# Changes to an antibody Fv against a dioxygenase ferredoxin

The target is the ferredoxin component of naphthalene 1,2-dioxygenase.

Target sequence (residues unprefixed): MSWIGVCDAEQVQEDFPYSGNIDGKEIGIYLIDGEYYALEDVCPHAYALLSQGFVEDGKVECPLHEAVFDVKTGQCLHGPGGRNLNRYPVRVYDNQIQITFIEENVA

Starting Fv (heavy chain H:, light chain L:, each numbered sequentially): VH: QVQLVQSGAEVKKPGASVKVSCKASGYTFTDYNMHWVRQAPGQGLEWMGYIMPSRGRTKYAQNFQDRVTMTRDTSISTAYMELSRLRSDDTAVYYCARDNYEYGVFVPVYWGQGTTVTVSS VL: DIVMSQSPSSLSASVGDRVTITCKSSQSLYLSAYKNNAVAWYQQKPGKSPKLLIYWADKLESGVPDRFSGSGSGTDFTLTISSLQPEDFATYYCQQYRQPATFGQGTKLEIK

The two are predicted to dock like this:
Amino acid sequence: MSWIGVCDAEQVQEDFPYSGNIDGKEIGIYLIDGEYYALEDVCPHAYALLSQGFVEDGKVECPLHEAVFDVKTGQCLHGPGGRNLNRYPVRVYDNQIQITFIEENVA
Amino acid sequence: QVQLVQSGAEVKKPGASVKVSCKASGYTFTDYNMHWVRQAPGQGLEWMGYIMPSRGRTKYAQNFQDRVTMTRDTSISTAYMELSRLRSDDTAVYYCARDNYEYGVFVPVYWGQGTTVTVSS
Amino acid sequence: DIVMSQSPSSLSASVGDRVTITCKSSQSLYLSAYKNNAVAWYQQKPGKSPKLLIYWADKLESGVPDRFSGSGSGTDFTLTISSLQPEDFATYYCQQYRQPATFGQGTKLEIK
């Protein structure tokens, strides 16, 4: 299991996720109730970044459509997107957010 | 044709609030997001946040998070931005701007004429 | 926030000159889903609202003269005016939209 550095922990804020391309994948990093979560960032319905949208009550809403996802689980809660988001293990090490590409979104 | 018409200039004292309106026409108001951007005299552009008119969802820039409120009235196709606890360094021209999701999210294409807000003691 | 650093802050040029303005971002603006970079360029004349020139780093907005072009990738981007015209005096801004918008500080273009 290899951990890949993403960003400094202070670059992730509750209403302002970090967005980056990590090894060819678009990744969003969220801070919810003091815990960090990593999700794929491209909305399944349209080519929009979920991290650009609206974060509230542990959910993220697509900026272009009414697609809503649970940040902690990646579950699609509402809208035309249909499928759940891939999510990735995340940790803080030496003030750096790190992820691994062993997906946690099991069907 | 897309048009955004903003409310007139405002002069305020420190500690007051200002609410700027932006009336949209020439498109379906609820189909596109509305951004607010300000420009202090002689300075660059500073994004303040945006609102999704269909659901009233908002996202604010961090440095405005505790002072700005963005709202809309879909019955009159009008967006509003309110900035509270004004300081002299809030003196600026405030723009509303509609994005164009066909270019991607957050590309402000159509801009209002701007509203000058002056904060002086 | 993604920081956009423009250079130069100002420049003077003559009608007919080729002008380049650069913008550097604090992180990559490449979006693999779009196979392009989330960068826009704006022109603003005194007393006027900004005008979109370029989106997706290198795509020309409708009605913008083709003497304007954009290039670059990753963190380094350039706006080029191939032959400067009198109406091109303005301040130019880059803008990233990988995250909610942040703008460069601007480049003021003046005629000699």

All structures are predicted, and each effect comes from comparing modelled interfaces, not from measurement.

## H:R57Y and L:S32G

In the starting parent, H:R57 lies against F54 and forms salt bridges with E56 and E61, while L:S32 hydrogen-bonds to N21 and E26. The predicted effect of replacing both is strongly negative. The variant cannot be placed reliably on the target, possibly because two acidic sites lose their partners at once.

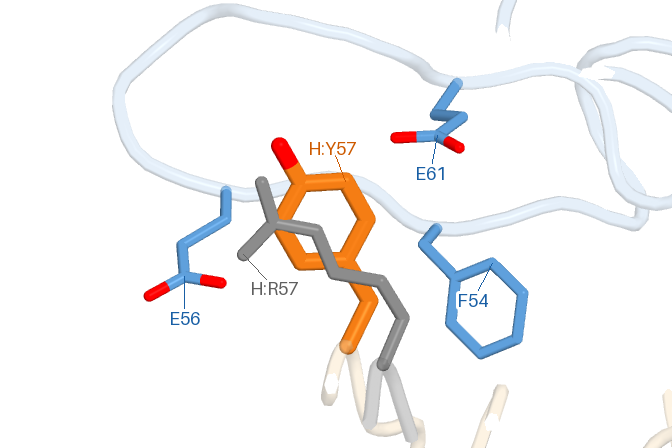
H:R57Y beside F54, E56 and E61, with the old side chain gray, the new one orange and target residues blue. Throughout, dashed lines are the polar contacts of just the one model drawn; the text follows the consensus of the predictions, so the two can differ.

## H:Y101W and L:P100F

H:Y101 contacts L64, and L:P100 rests on F16 and Q52. Enlarging both has a neutral predicted effect, so the parent stays. The new rings keep the same partners, and a hydrogen bond gained between H:S54 and E66 brings no evident benefit.

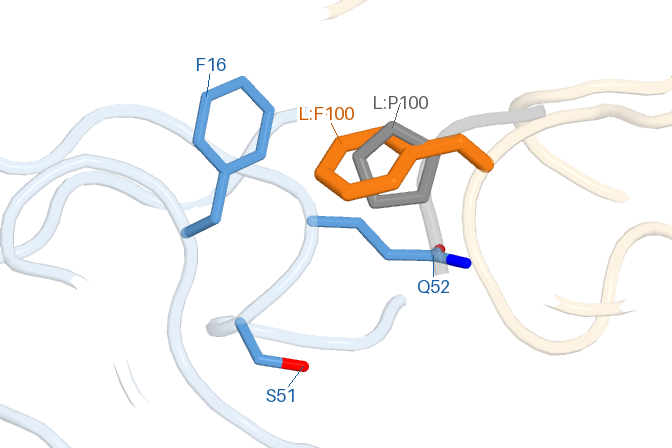
L:P100F with F16, S51 and Q52.

## L:S32R and L:A33G

These changes remove the serine that bonds to N21 and E26 and the methyl group that meets V42 and Y47. The predicted effect is large and negative. No dependable binding geometry emerges; a bulky arginine beside a flexible glycine may unsettle CDR-L1.

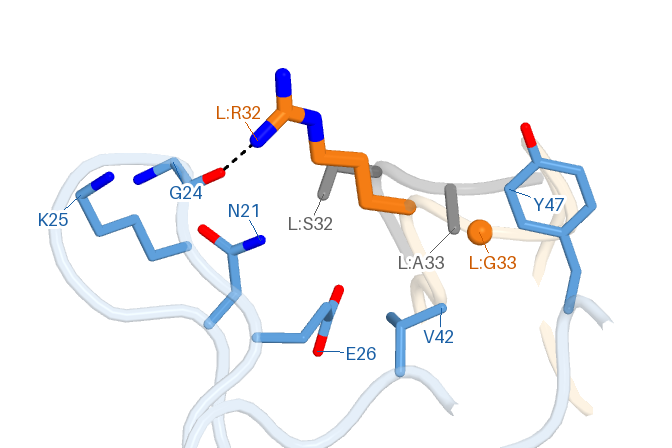
L:S32R and L:A33G with N21, E26, V42 and Y47.

## H:Y50F and L:S32R

The same serine change now accompanies one at H:Y50, which touches F54 and hydrogen-bonds to the Q52 backbone. Here the predicted effect is negative. H:F50 keeps only F54, while L:R32 leans on N21 and G24 and holds E26 through its own backbone. The lost hydroxyl bonds are a plausible cause.

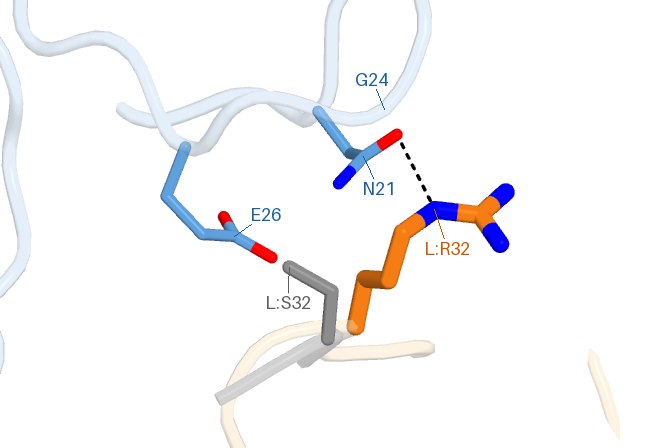
L:S32R with N21, G24 and E26.

## H:S54T and L:L31V

H:S54 grazes E66, and L:L31 sits against L49. With threonine and valine, the predicted effect is neutral and the parent is retained. Both conservative replacements reproduce the old contacts.

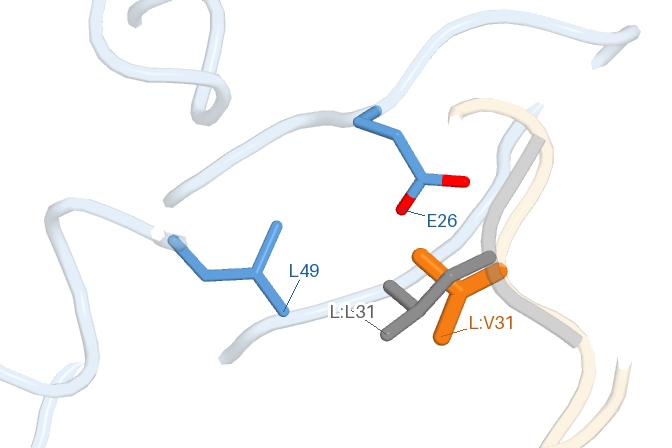
L:L31V with E26 and L49.

## H:R55P and L:L31F

H:R55 forms a salt bridge with E61 and touches E66; L:L31 contacts L49. This variant has a strongly negative predicted effect, and its placement is uncertain. Proline removes a charge and may distort CDR-H2, while phenylalanine may crowd L49.

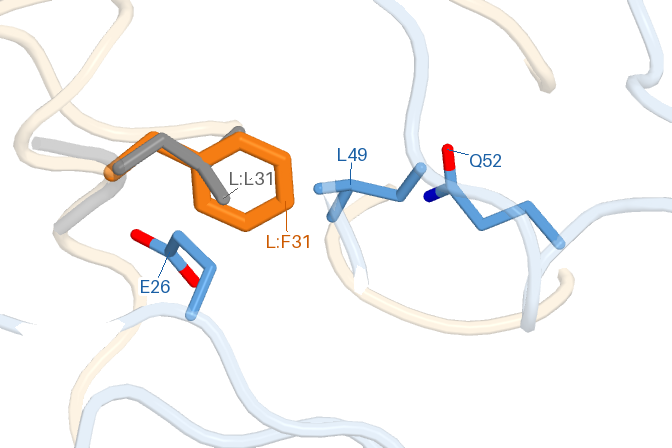
L:L31F with E26, L49 and Q52.

## L:Q99N and L:P100G

L:Q99 skims P17, Y18, S19 and Q52, while L:P100 meets F16 and Q52. Shortening both is neutral in the prediction, and neither change is kept. L:N99 and L:G100 make only marginal contact, and H:Q62 loses its bond to Q13, suggesting that this bond and the proline ring are dispensable.

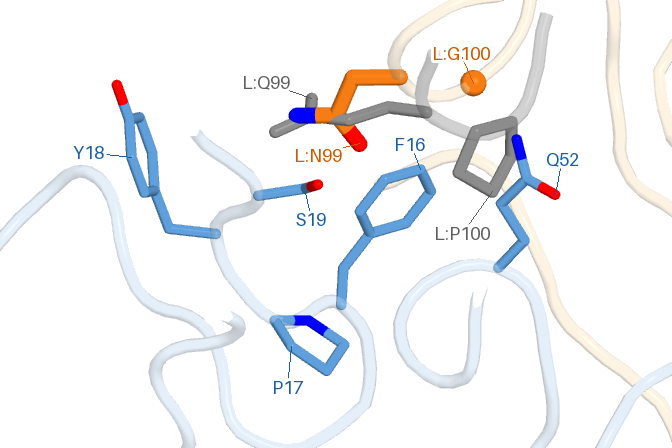
L:Q99N and L:P100G with F16, P17, Y18, S19 and Q52.

## H:Y103D and L:A33V

H:Y103 has no stable target contact, whereas L:A33 touches V42 and Y47. The predicted effect is positive, and the variant becomes the parent.

L:V33 may fill the same hydrophobic site more fully. H:D103 remains unengaged but could reshape CDR-H3, since H:Y101 gains contacts with A48 and P63 and a bond to Q52. Meanwhile, H:N33 and L:Y34 lose bonds to the P63 and A48 backbones, respectively. Neither change can be credited alone.

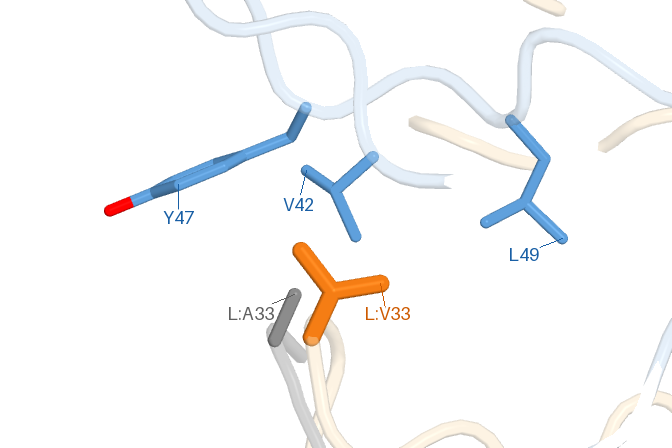
L:A33V with V42, Y47 and L49.

## H:N33F and L:L31I

H:N33 now only brushes P63, and L:L31 still contacts L49. Changing both gives a positive predicted effect, and the pair is carried forward. H:F33 lies against F54 and P63, while L:I31 keeps L49. Covering the two target rings probably helps, although isoleucine may also contribute.

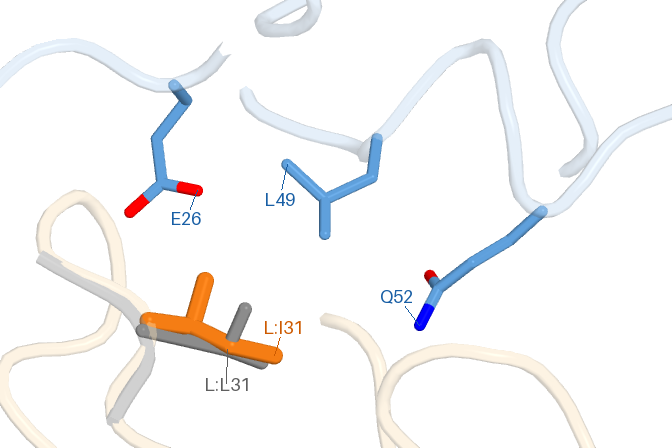
L:L31I with E26, L49 and Q52.

## H:Y50V and L:Q27Y

H:Y50 bonds to the Q52 backbone and touches F54; L:Q27 bonds to the S19 backbone and touches Y18. For this pair the predicted effect is negative. H:V50 retains F54, but L:Y27 only grazes Q11, Y18 and S19. Losing both bonds to the target backbone is the likely cost.

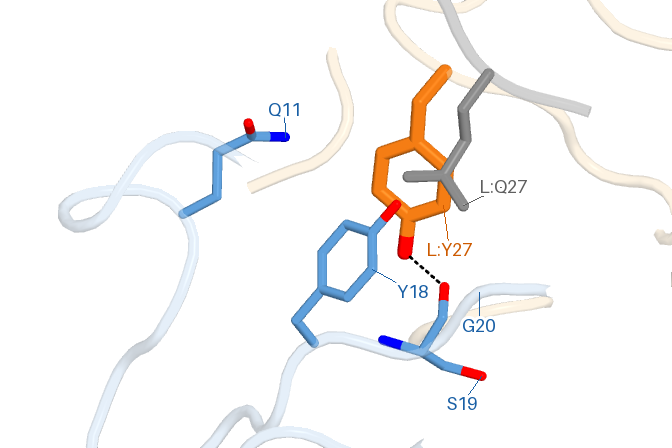
L:Q27Y with Q11, Y18, S19 and G20.

## H:R57K and H:T58F

H:R57 pairs with E56 and E61 and rests on F54, which H:T58 scarcely reaches. The predicted effect is neutral, leaving the parent in place. Lysine preserves the salt bridges and the F54 contact, and H:F58 stays peripheral. Either basic side chain appears to serve at H:57.

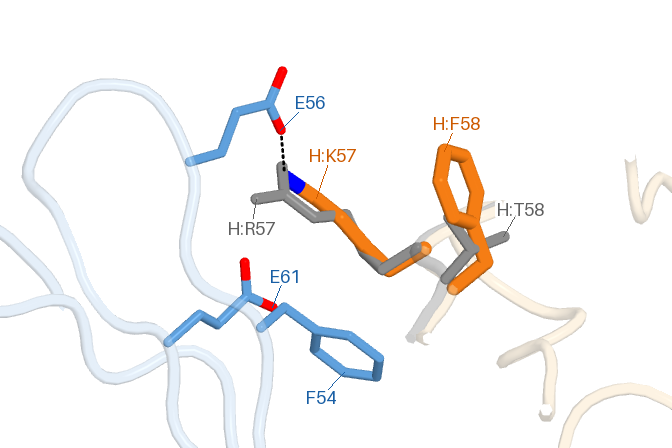
H:R57K and H:T58F with F54, E56 and E61.

## H:M52K and H:Y101K

H:M52 contacts F54, and H:Y101 contacts L64. Two lysines yield a neutral predicted effect and are not adopted. H:K52 keeps F54 and adds a salt bridge to E66 and a bond to the P63 backbone. H:K101 disengages, with H:D103 and H:F106 meeting L64 instead. Gains and losses may cancel.

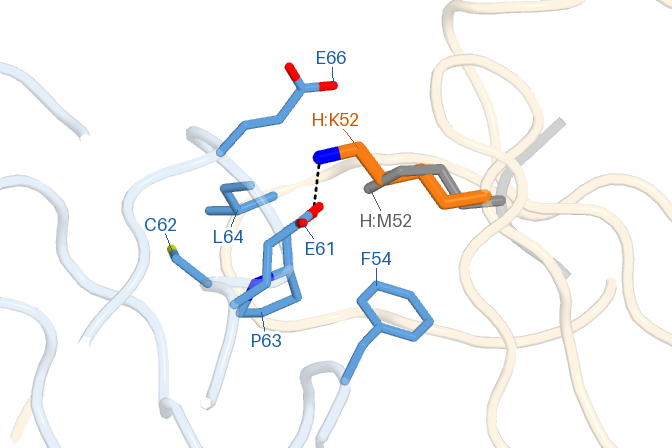
H:M52K with F54, E61, P63, L64 and E66.

## H:R55E and H:F106G

In this parent, H:R55 forms salt bridges with E61 and E66, and H:F106 covers P63. Their replacement has a negative predicted effect. H:E55 puts an acid near both glutamates, and H:G106 makes no lasting contact, so repulsion and lost packing could each contribute.

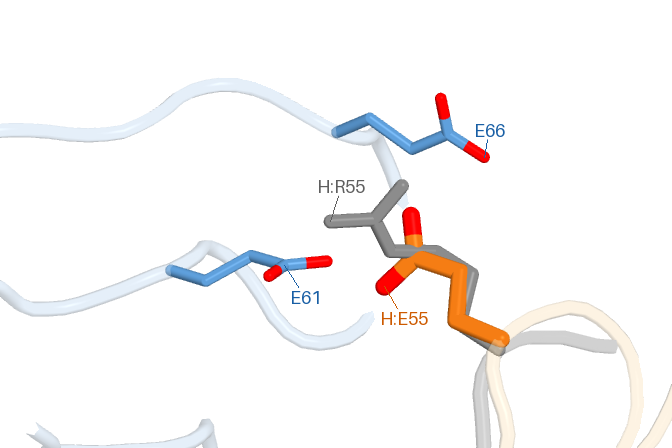
H:R55E with E61 and E66.

## H:F33V and L:R98Y

H:F33 touches F54 and P63. L:R98 pairs with E26, lies along S19 and G20, and hydrogen-bonds to S19 and Q52. The predicted effect is strongly negative. H:V33 falls out of contact; L:Y98 reaches L49 and hydrogen-bonds to E26, but lacks the salt bridge and the S19 bond. Losses at either position could explain the result.

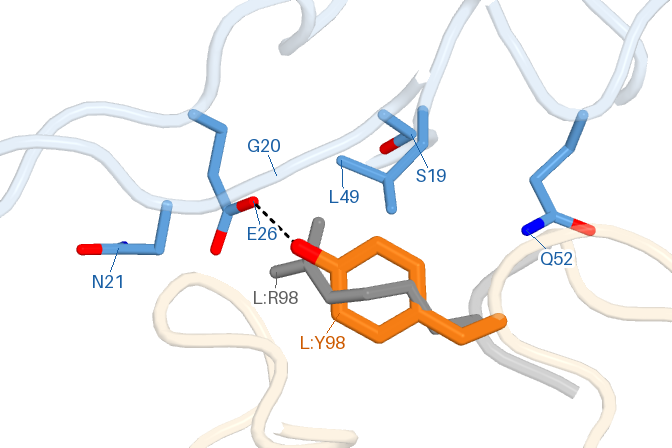
L:R98Y with S19, G20, E26, L49 and Q52.

## L:Y34F and L:Q99S

L:Y34 rests on Y47 and bonds to its backbone, while L:Q99 now touches F16 and bonds to the P17 backbone. A positive predicted effect makes this variant the new parent. L:F34 stays against Y47, and L:S99 only skims F16 and P17. Both hydrogen bonds disappear, as does that from L:S32 to N21, so the contacts do not explain the gain.

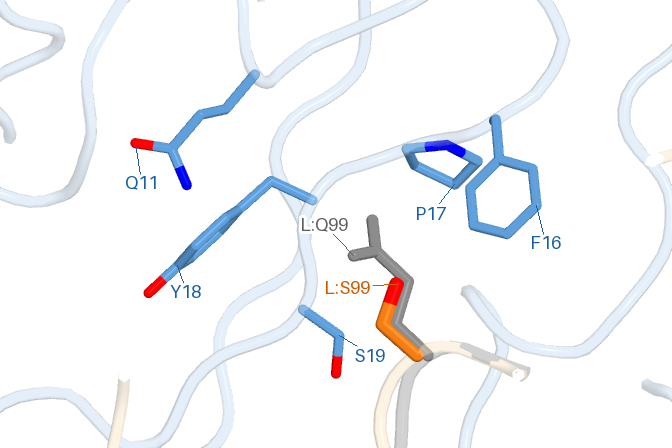
L:Q99S with F16, P17, Y18 and S19.

## L:S32H and L:S99V

L:S32 bonds to E26 through both side chain and backbone, and L:S99 lightly touches F16 and P17. The predicted effect of these changes is negative. L:H32 retains the backbone bond but not the side-chain one, a loss that may outweigh the new packing of L:V99 on F16 and S19.

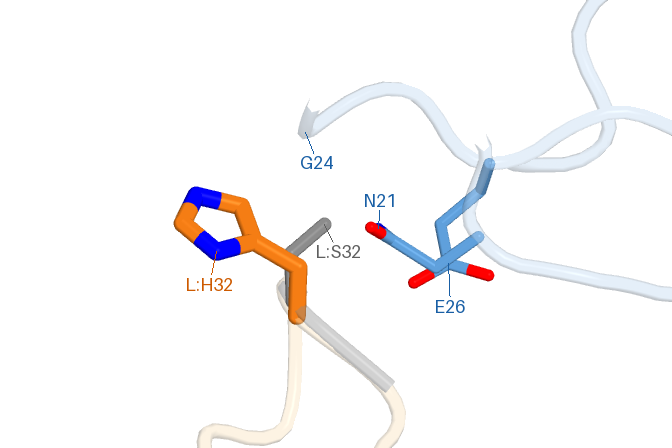
L:S32H with N21, G24 and E26.

## H:N33F, H:Y103D, L:L31I, L:A33V, L:Y34F and L:Q99S together

The best design carries these six changes. Relative to the start, their predicted effect is large and positive, and the interface is modelled with confidence.

Final Fv: VH: QVQLVQSGAEVKKPGASVKVSCKASGYTFTDYFMHWVRQAPGQGLEWMGYIMPSRGRTKYAQNFQDRVTMTRDTSISTAYMELSRLRSDDTAVYYCARDNYEDGVFVPVYWGQGTTVTVSS VL: DIVMSQSPSSLSASVGDRVTITCKSSQSLYISVFKNNAVAWYQQKPGKSPKLLIYWADKLESGVPDRFSGSGSGTDFTLTISSLQPEDFATYYCQQYRSPATFGQGTKLEIK

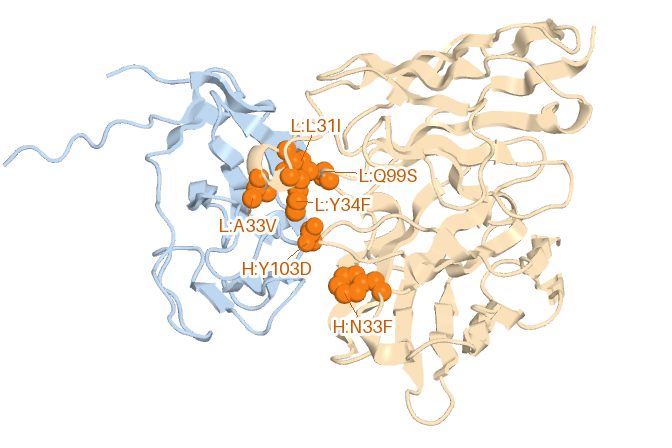
The final complex, with the target pale blue, the binder pale orange and side chains that differ from the start as orange spheres.

## What the predictions favor

Because changes come in pairs, preferences at single positions are inferences. The predictions favor basic residues facing the target's glutamates: H:R55 and arginine or lysine at H:57 near E61, and L:R98 at E26. They also favor keeping the hydrogen bonds from H:Y50 to the Q52 backbone, from L:S32 to E26 and possibly from L:Q27 to the S19 backbone.

Nonpolar patches appear to need hydrophobic side chains of matching size: phenylalanine at H:33 and H:106 around F54 and P63, an aliphatic residue at L:31 against L49, valine at L:33 by V42, and an aromatic ring at L:34 on Y47. H:54, H:58, H:101 and L:100 are more tolerant.

The changes to avoid are those that remove or reverse the interface's positive charges, replace L:S32, strip the hydroxyl from H:50, or shrink the rings covering P63.